# Fitting a nanobody to lumazine synthase

An arginine sits in a loop of 6,7-dimethyl-8-ribityllumazine synthase, offering a binder both a positive charge and a long side chain to lean on. Nearby lie a helix bearing lysines and leucines, and a beta strand. Our target is this enzyme, from Bacteria candidate phyla, and our binder is a nanobody. All structures and binding effects here are computed, not measured.

Target sequence: MTQIPNKSKVSTFDASGWKIGIVVAQFNSNITKQLLKNVLQRAKDYKINRSDIEVIHVAGSVEIPLLLQTMAKKGTYDALVALGCVVKGETAHFDYVCKYATEGILRVQLDHCMPIAFGVLMCDNFDQAESRTHLSGEHLDAVLHQAKATKSLK

Starting nanobody: QVQLQESGGGTVQPGGSLKLSCSAAPELDLGEYTMGWFRQAPGQEREFVAGIFSVDDATYYADSVKGRFTISRDNAMNAVYLQMNSVKAEDTAVYYCAAKKFDTSSTEPSSYDYWGQGTQVTVSS

Predicted structure:
Amino acid sequence: MTQIPNKSKVSTFDASGWKIGIVVAQFNSNITKQLLKNVLQRAKDYKINRSDIEVIHVAGSVEIPLLLQTMAKKGTYDALVALGCVVKGETAHFDYVCKYATEGILRVQLDHCMPIAFGVLMCDNFDQAESRTHLSGEHLDAVLHQAKATKSLK
Amino acid sequence: QVQLQESGGGTVQPGGSLKLSCSAAPELDLGEYTMGWFRQAPGQEREFVAGIFSVDDATYYADSVKGRFTISRDNAMNAVYLQMNSVKAEDTAVYYCAAKKFDTSSTEPSSYDYWGQGTQVTVSS
Repeated sequence: MTQIPNKSKVSTFDASGWKIGIVVAQFNSNITKQLLKNVLQRAKDYKINRSDIEVIHVAGSVEIPLLLQTMAKKGTYDALVALGCVVKGETAHFDYVCKYATEGILRVQLDHCMPIAFGVLMCDNFDQAESRTHLSGEHLDAVLHQAKATKSLK
Repeated sequence: QVQLQESGGGTVQPGGSLKLSCSAAPELDLGEYTMGWFRQAPGQEREFVAGIFSVDDATYYADSVKGRFTISRDNAMNAVYLQMNSVKAEDTAVYYCAAKKFDTSSTEPSSYDYWGQGTQVTVSS
């Protein structure tokens, strides 16, 4: 890496009137609070009104999929965002937690045709997790563009 | 069981100002709640006035009070405030503080979990 290109800036579009649901895991809250902050800040760039963003906290990453499914079934959201942080060595069940969350979130997205940003960090240690908190803004970019493309095909 | 306590109500002249306060016992940390102010005039339904989200302290207001009222939060005092400026006769009501755990945009009274007993505001000359 010889220079910092301006590749991380994705073109925004006017998403005013869009409703966003966010499910945030409380486990590793210092990390997940930063993930949430970055998503909320980036949503402003798409002109999404703060009153159209709903945030619900759950205990941990394994609790995310059921909440997302409940929200998807309401049919009122244009996109959903899953935010969590799982660090290797914090639990003897790291692989199971990651698999449960990953497969659950994917299942909800496909079963309900609901664009869901996968913002669950799965890291070797806390330093890695801290260095990756900015990714939640990029995950929002991806899911909003996915939602826009999906709407154009219906 | 009352867990929220409003204060600061009273009589104020049209065009005047009044500041309402809402506090809670330490076991109910208001900083973790989305807070709202509601009001109810005689014979009317309880209506939303102002709200402040728990996550980022973003605020939102009923159209009838925009530009005149300001909601704010002081986590050190475990309190929420409603600054009422340029009051009008139609602002006469009992004002209620309310709290909900979910950071949602609903302004329905049924979405709130905790309520105070209310404080009377009367705008009269």

Numbering runs sequentially along each chain, without an antibody scheme. At the start, the nanobody's CDR2 loop meets the target's Arg50, Ser51, Leu36 and Leu40, while CDR3 reaches Arg50 and the strand from Glu54 to Ile56. Every change is made to the nanobody, and each trial is compared with the reference, the best design so far.

## 1. What do a larger ring and a neutral amide do in CDR2?

We change phenylalanine 53 to tryptophan and aspartate 56 to asparagine. Phe53 rests against the target's Arg50 and Ser51, while Asp56 touches Leu40 and forms a salt bridge with Arg50.

The pair is predicted to weaken binding, and no reliable placement emerges. Losing the charge opposite Arg50 may be responsible, though this trial cannot separate the changes.

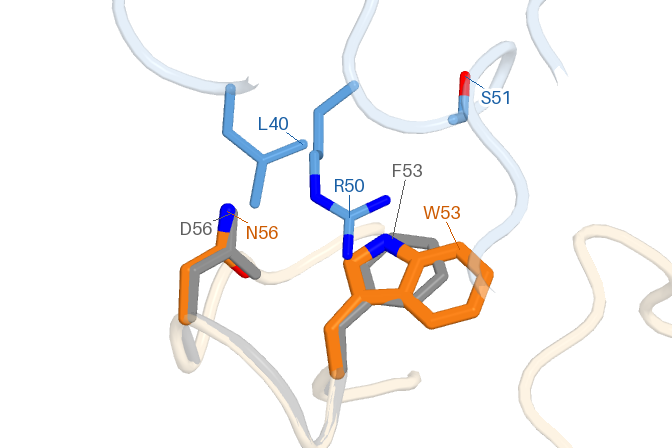
Trp53 and Asn56 overlaid on the reference pose near target Leu40, Arg50 and Ser51, with old side chains gray, new ones orange and target residues blue. The close-ups each come from a single predicted structure, whose polar contacts are dashed; the discussion ignores those that don't recur across predictions.

## 2. Can glutamine stand in for a ring?

This trial changes only phenylalanine 53 to glutamine, replacing the ring beside the target's Arg50 and Ser51.

The variant is expected to be a weaker binder, and its position is uncertain. An aromatic face can lie against arginine, and a flexible polar chain probably offers less support.

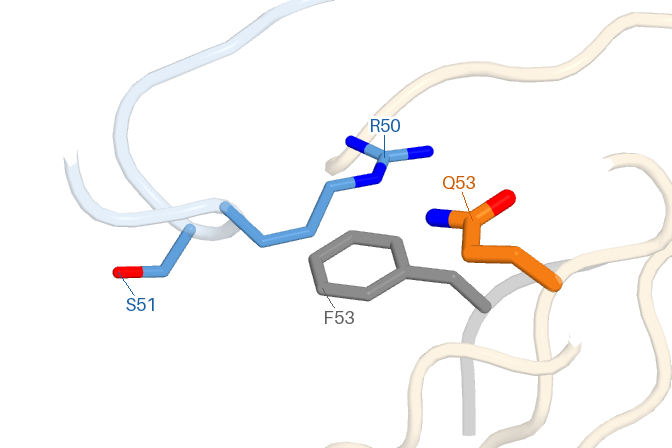
Phenylalanine 53 to glutamine, beside target Arg50 and Ser51.

## 3. How does a longer side chain suit position 58?

In CDR2 we change alanine 58 to methionine. The alanine's methyl group contacts the target's Arg50.

Methionine is predicted to impair binding, leaving no dependable model of the complex. It may be too long for the space beside the arginine.

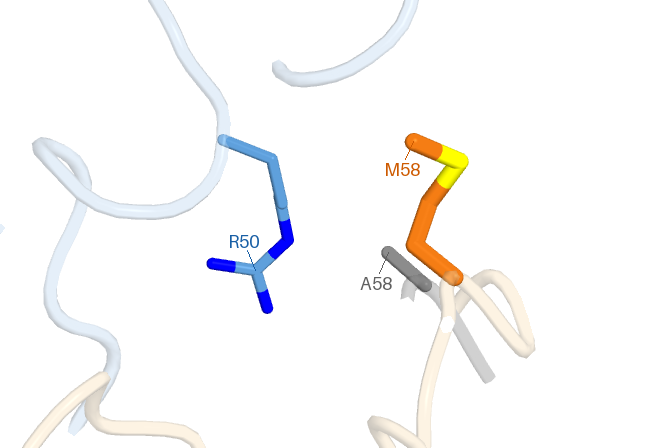
Alanine 58 to methionine, beside target Arg50.

## 4. What about valine alongside asparagine?

We change phenylalanine 53 to valine and aspartate 56 to asparagine. Both original residues contact the target's Arg50, with Phe53 also touching Ser51 and Asp56 touching Leu40.

Together they are predicted to weaken binding. The arrangement is unresolved, but removing both a ring and a negative charge plausibly leaves Arg50 poorly held.

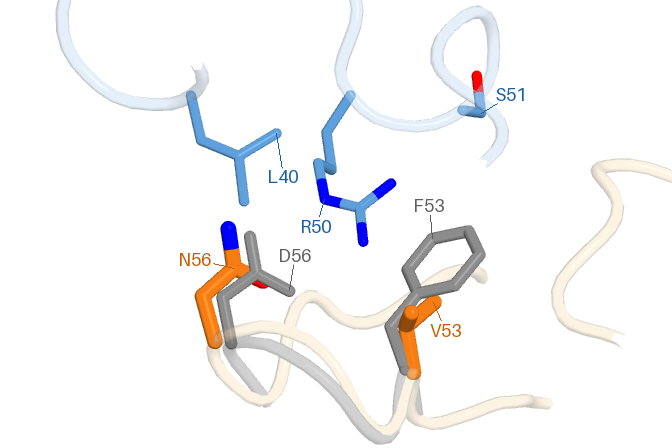
Val53 and Asn56 overlaid on the reference pose near target Leu40, Arg50 and Ser51.

## 5. What does tryptophan do alone?

Here we change phenylalanine 53 to tryptophan, enlarging the ring against the target's Arg50 and Ser51 while keeping Asp56.

This is predicted to improve binding, and it becomes the reference. Trp53 contacts Arg50 but not Ser51, and the nanobody shifts. Its Ser54 gains a hydrogen bond to the target's Lys33, and its Val55 gains contacts with Lys33 and Lys37. Asp56 keeps its salt bridge but no longer nestles against Leu40 and Arg50, and Phe102 leaves the target's Ile56.

The benefit may come from this closer fit to the helix. Trial 1 differs only by Asn56, which suggests that the aspartate matters.

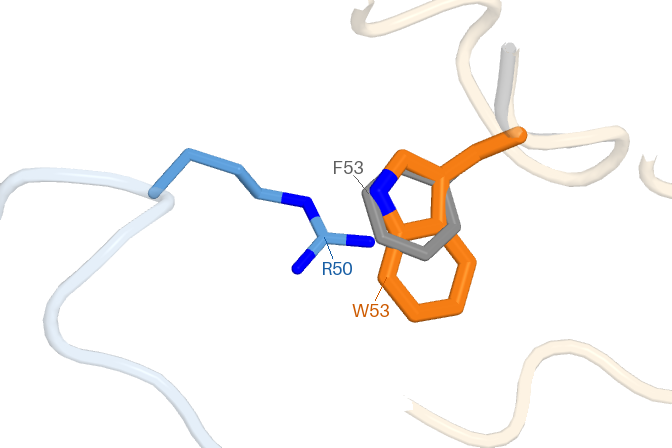
Phenylalanine 53 to tryptophan beside target Arg50, with the old binder overlaid on the new pose.

## 6. What happens when two aspartates grow?

We change aspartate 56 to glutamate and, in CDR3, aspartate 103 to tyrosine. Asp56 pairs with the target's Arg50. In the shifted pose, Asp103 only grazes the target's Lys33, Leu36, Val55 and His57.

The result is expected to be a much weaker binder, with no settled position. Glutamate may overreach the salt bridge, or tyrosine may crowd the space between helix and strand.

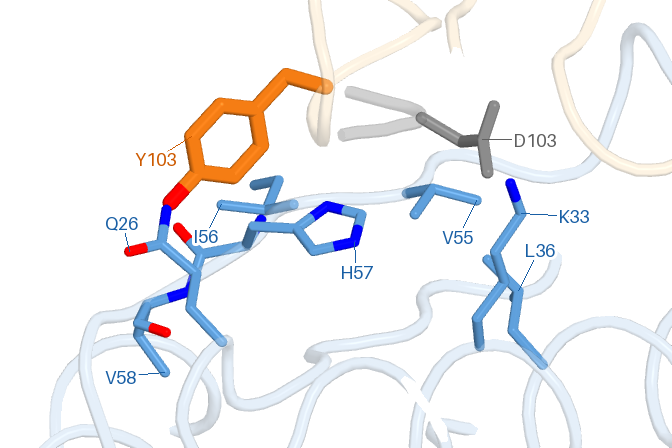
Aspartate 103 to tyrosine overlaid on the reference pose near target Lys33, Leu36, Val55 and His57.

## 7. What do glycine in CDR2 and aspartate in CDR3 bring?

The changes are serine 54 to glycine and threonine 104 to aspartate. Ser54 hydrogen-bonds to the target's Lys33, while Thr104 just brushes the target's Val55 and His57.

The pair is predicted to strengthen binding greatly, and both carry forward. Gly54 gives up the hydrogen bond and hardly meets Lys33. Asp104 settles against the target's Ile56 and His57, hydrogen-bonding to the histidine's side chain and backbone. A carboxylate is a good acceptor, so these bonds are a plausible explanation, although glycine's flexibility could also contribute.

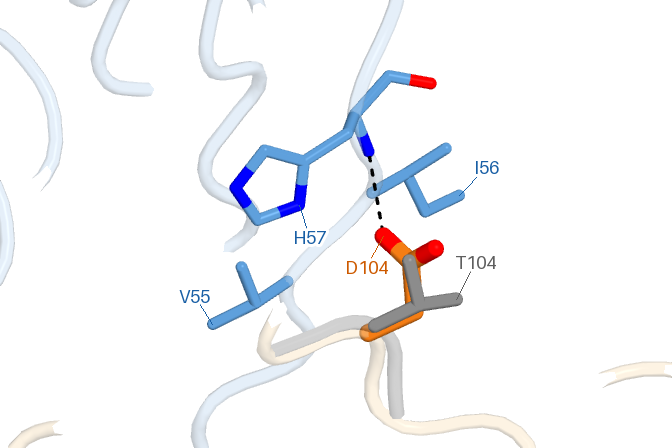
Threonine 104 to aspartate, beside target Val55, Ile56 and His57.

## 8. How do two hydroxyl groups fare near the histidine?

We change phenylalanine 102 to tyrosine and aspartate 104 to threonine. Phe102 now lies against the target's Gln26 and His57, and Asp104 holds Ile56 and His57.

These changes are predicted to impair binding severely, and the complex cannot be modelled with confidence. Threonine made little contact here before, so losing the aspartate's bonds is a likely cost. Tyrosine may add to it.

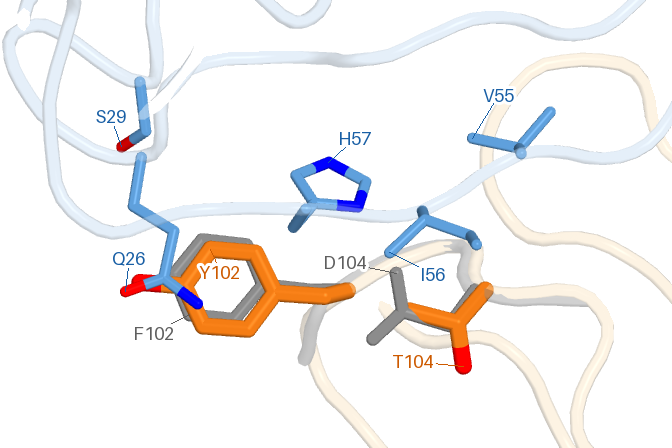
Tyr102 and Thr104 overlaid on the reference pose near target Gln26, Ile56 and His57.

## 9. What do longer side chains do along the strand?

We change aspartate 103 to methionine and serine 105 to glutamine. Asp103 makes only glancing contacts. Ser105 touches the target's Glu54 and hydrogen-bonds to the backbone of the target's Val55, through both its own backbone and its side chain.

A far weaker binder is expected, with no clear placement. Serine's short hydroxyl can bond right beside paired backbones, where glutamine may overshoot. Methionine's bulk could also interfere.

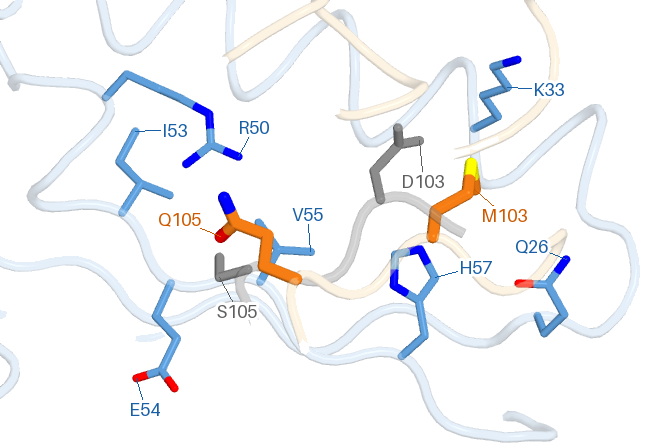
Met103 and Gln105, near target Lys33, Glu54, Val55 and His57.

## 10. What if two negative charges go?

The changes are glutamate 32 to glutamine, in CDR1, and aspartate 104 to leucine. Glu32 holds the target's Lys33 through a salt bridge and a backbone hydrogen bond, while Asp104 bonds to His57.

The combination is predicted to weaken binding sharply. No trustworthy structure results, but glutamine cannot form a salt bridge and leucine's side chain cannot hydrogen-bond, so either could be costly.

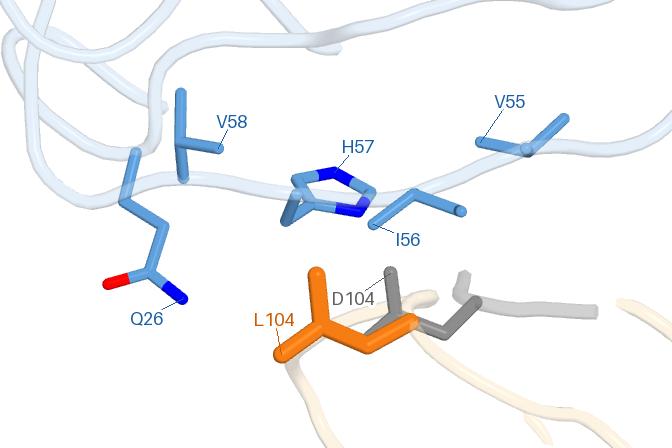
Aspartate 104 to leucine overlaid on the reference pose near target Ile56 and His57.

## 11. How do changes facing both helix and strand combine?

We change valine 55 to leucine, phenylalanine 102 to methionine and aspartate 104 to serine. The nanobody's Val55 sits against the target's Lys33, Leu36, Lys37 and Leu40. Phe102 and Asp104 both meet His57.

The trio is predicted to impair binding substantially, leaving the pose in doubt. Leucine may fit the helix poorly, while His57 loses both a neighboring ring and a carboxylate.

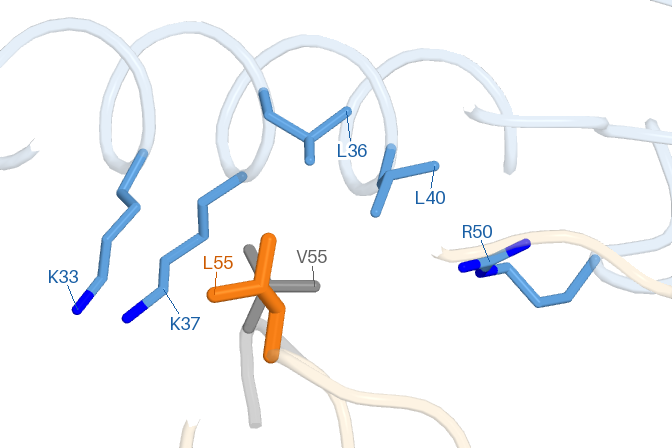
Valine 55 to leucine, beside target Lys33, Leu36, Lys37 and Leu40.

## 12. What do a smaller ring, a methyl group and a new charge do?

We change tryptophan 53 to phenylalanine, serine 105 to threonine and proline 109 to glutamate. Trp53 contacts the target's Arg50, Ser105 binds the strand at Glu54 and Val55, and Pro109 in CDR3 has no consistent target contact.

This design is expected to be a stronger binder and becomes the reference. Phe53 still meets Arg50, Thr105 preserves serine's contacts and hydrogen bonds, and Glu109 finds no steady partner. The contacts do not explain the gain. Threonine's preference for strand geometry might help, but no change can be credited alone.

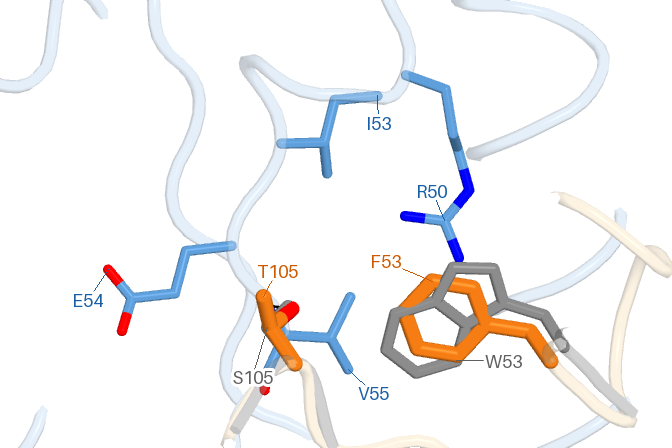
Phe53 and Thr105, near target Arg50, Glu54 and Val55.

## 13. What follows from trimming CDR2 and removing a charge?

The changes are phenylalanine 53 to leucine, valine 55 to alanine and aspartate 103 to asparagine. Phe53 touches the target's Arg50, the nanobody's Val55 sits on the helix, and Asp103 skims helix and strand.

They are predicted to weaken binding markedly, with no convincing placement. Losing the ring and shrinking the valine probably remove useful surface, while asparagine's part is unclear.

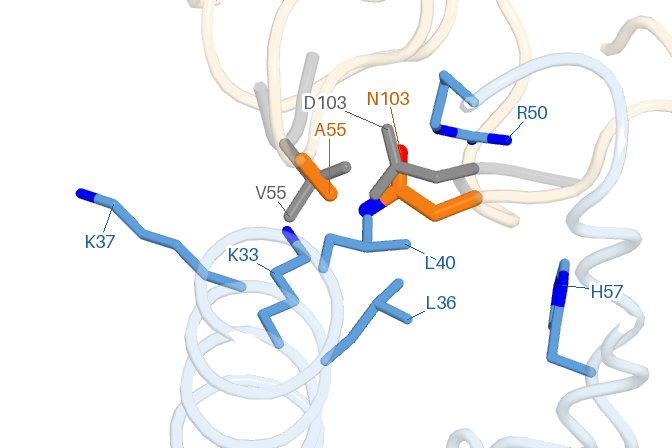
Ala55 and Asn103, near target Lys33, Leu36, Lys37, Leu40 and His57.

## 14. How does a more polar CDR2 fare?

We change phenylalanine 53 to glutamate, valine 55 to threonine and aspartate 103 to glycine. The first two residues contact the target's Arg50 and helix respectively, and the third touches the target only lightly.

The variant is expected to be a much weaker binder, and its orientation is uncertain. Glutamate could in principle pair with Arg50, but it lacks the ring. Threonine brings a hydroxyl toward the target's leucines, and glycine may loosen CDR3.

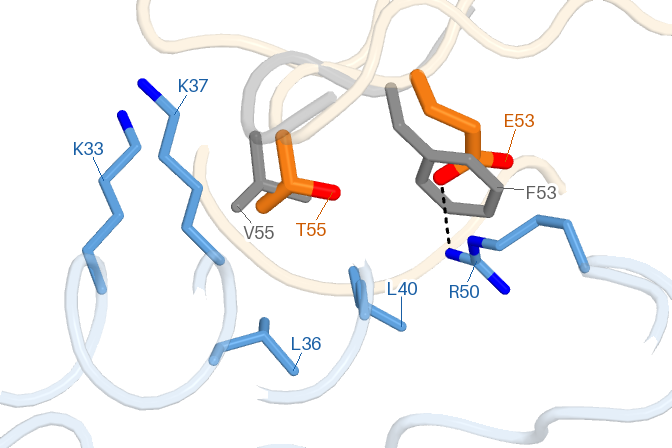
Glu53 and Thr55, near target Leu36, Leu40 and Arg50.

## 15. What happens when both phenylalanines are replaced?

We change phenylalanine 53 to arginine, phenylalanine 102 to leucine and aspartate 103 to glutamate. The rings contact the target's Arg50 and its Gln26 and His57 respectively, while Asp103 lies loosely nearby.

This set is predicted to impair binding heavily, and no firm pose is found. Arg53 may repel the target's Arg50, though the CDR3 changes could share the blame.

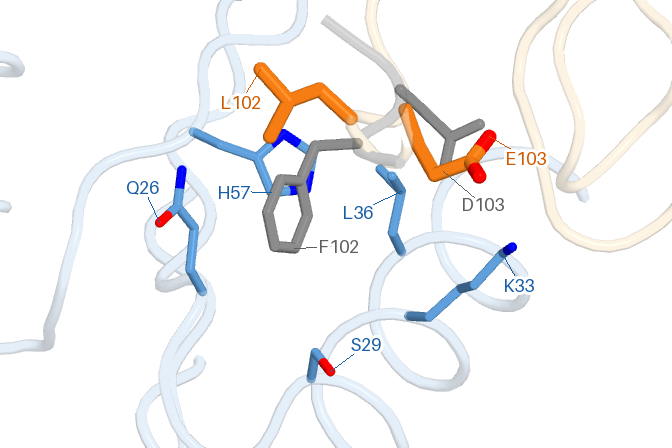
Leu102 and Glu103 overlaid on the reference pose near target Gln26, Lys33 and His57.

## 16. What do glycine at the helix and tyrosine at the histidine do?

We change valine 55 to glycine and phenylalanine 102 to tyrosine. The valine contacts the target's Lys33, Leu36, Lys37 and Leu40, and the phenylalanine meets Gln26 and His57.

The pair is predicted to weaken binding greatly. Tyr102 keeps its partners, but Gly55 has no lasting contact and the nanobody shifts. Asp103 gains a backbone hydrogen bond to His57 and Thr105 leans on the target's Val55, while Glu32 loses its backbone bond to Lys33. The lost grip on the helix seems the likelier cause, though tyrosine is never tested alone.

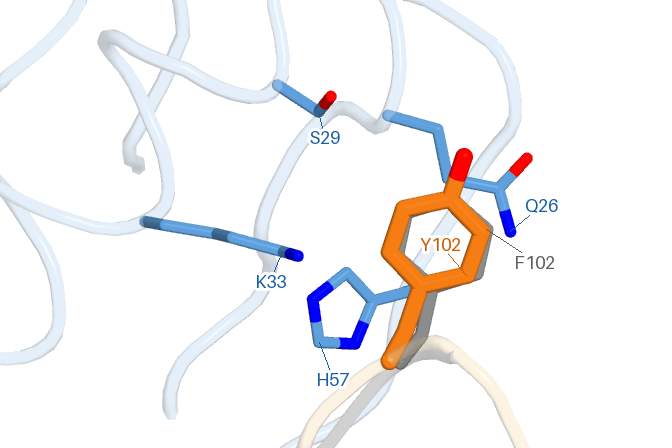
Phenylalanine 102 to tyrosine, beside target Gln26, Ser29, Lys33 and His57.

## What does this target want from a binder?

The best design comes from trial 12. It differs from the start at Gly54, Asp104, Thr105 and Glu109, has a confidently modelled interface, and is expected to be a much stronger binder.

Final nanobody: QVQLQESGGGTVQPGGSLKLSCSAAPELDLGEYTMGWFRQAPGQEREFVAGIFGVDDATYYADSVKGRFTISRDNAMNAVYLQMNSVKAEDTAVYYCAAKKFDDTSTEESSYDYWGQGTQVTVSS

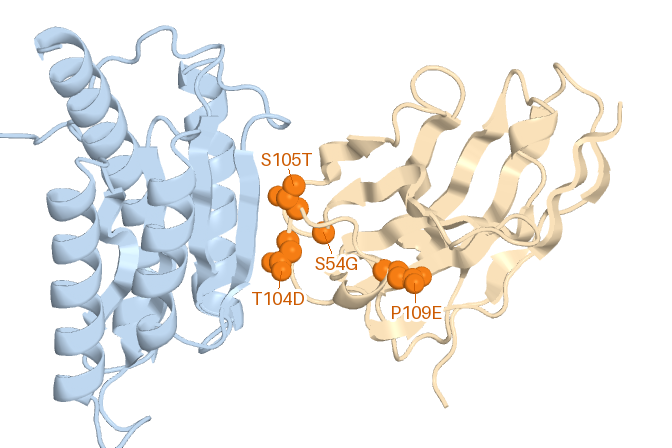
The final complex, with the target pale blue, the nanobody pale orange and side chains that differ from the start as orange spheres.

Around the target's Arg50, the predictions favor an aromatic ring at nanobody position 53, aspartate at 56 and a small alanine at 58. Against the helix, they favor a compact hydrophobic valine at 55, with Glu32 pairing with the target's Lys33.

Along the strand, they favor phenylalanine at 102 and aspartate at 104 to engage the target's His57. Position 105 suits threonine or serine, whose short hydroxyl can bond to the backbone of the target's Val55.

The predictions argue against glutamine at 53, asparagine at 56 and methionine at 58. Designs that replace the nanobody's Val55, Phe102, Asp103 or Asp104 also fare poorly, even though Asp103 makes little contact. Those replacements always come with other changes, so the case for each individual residue is less certain.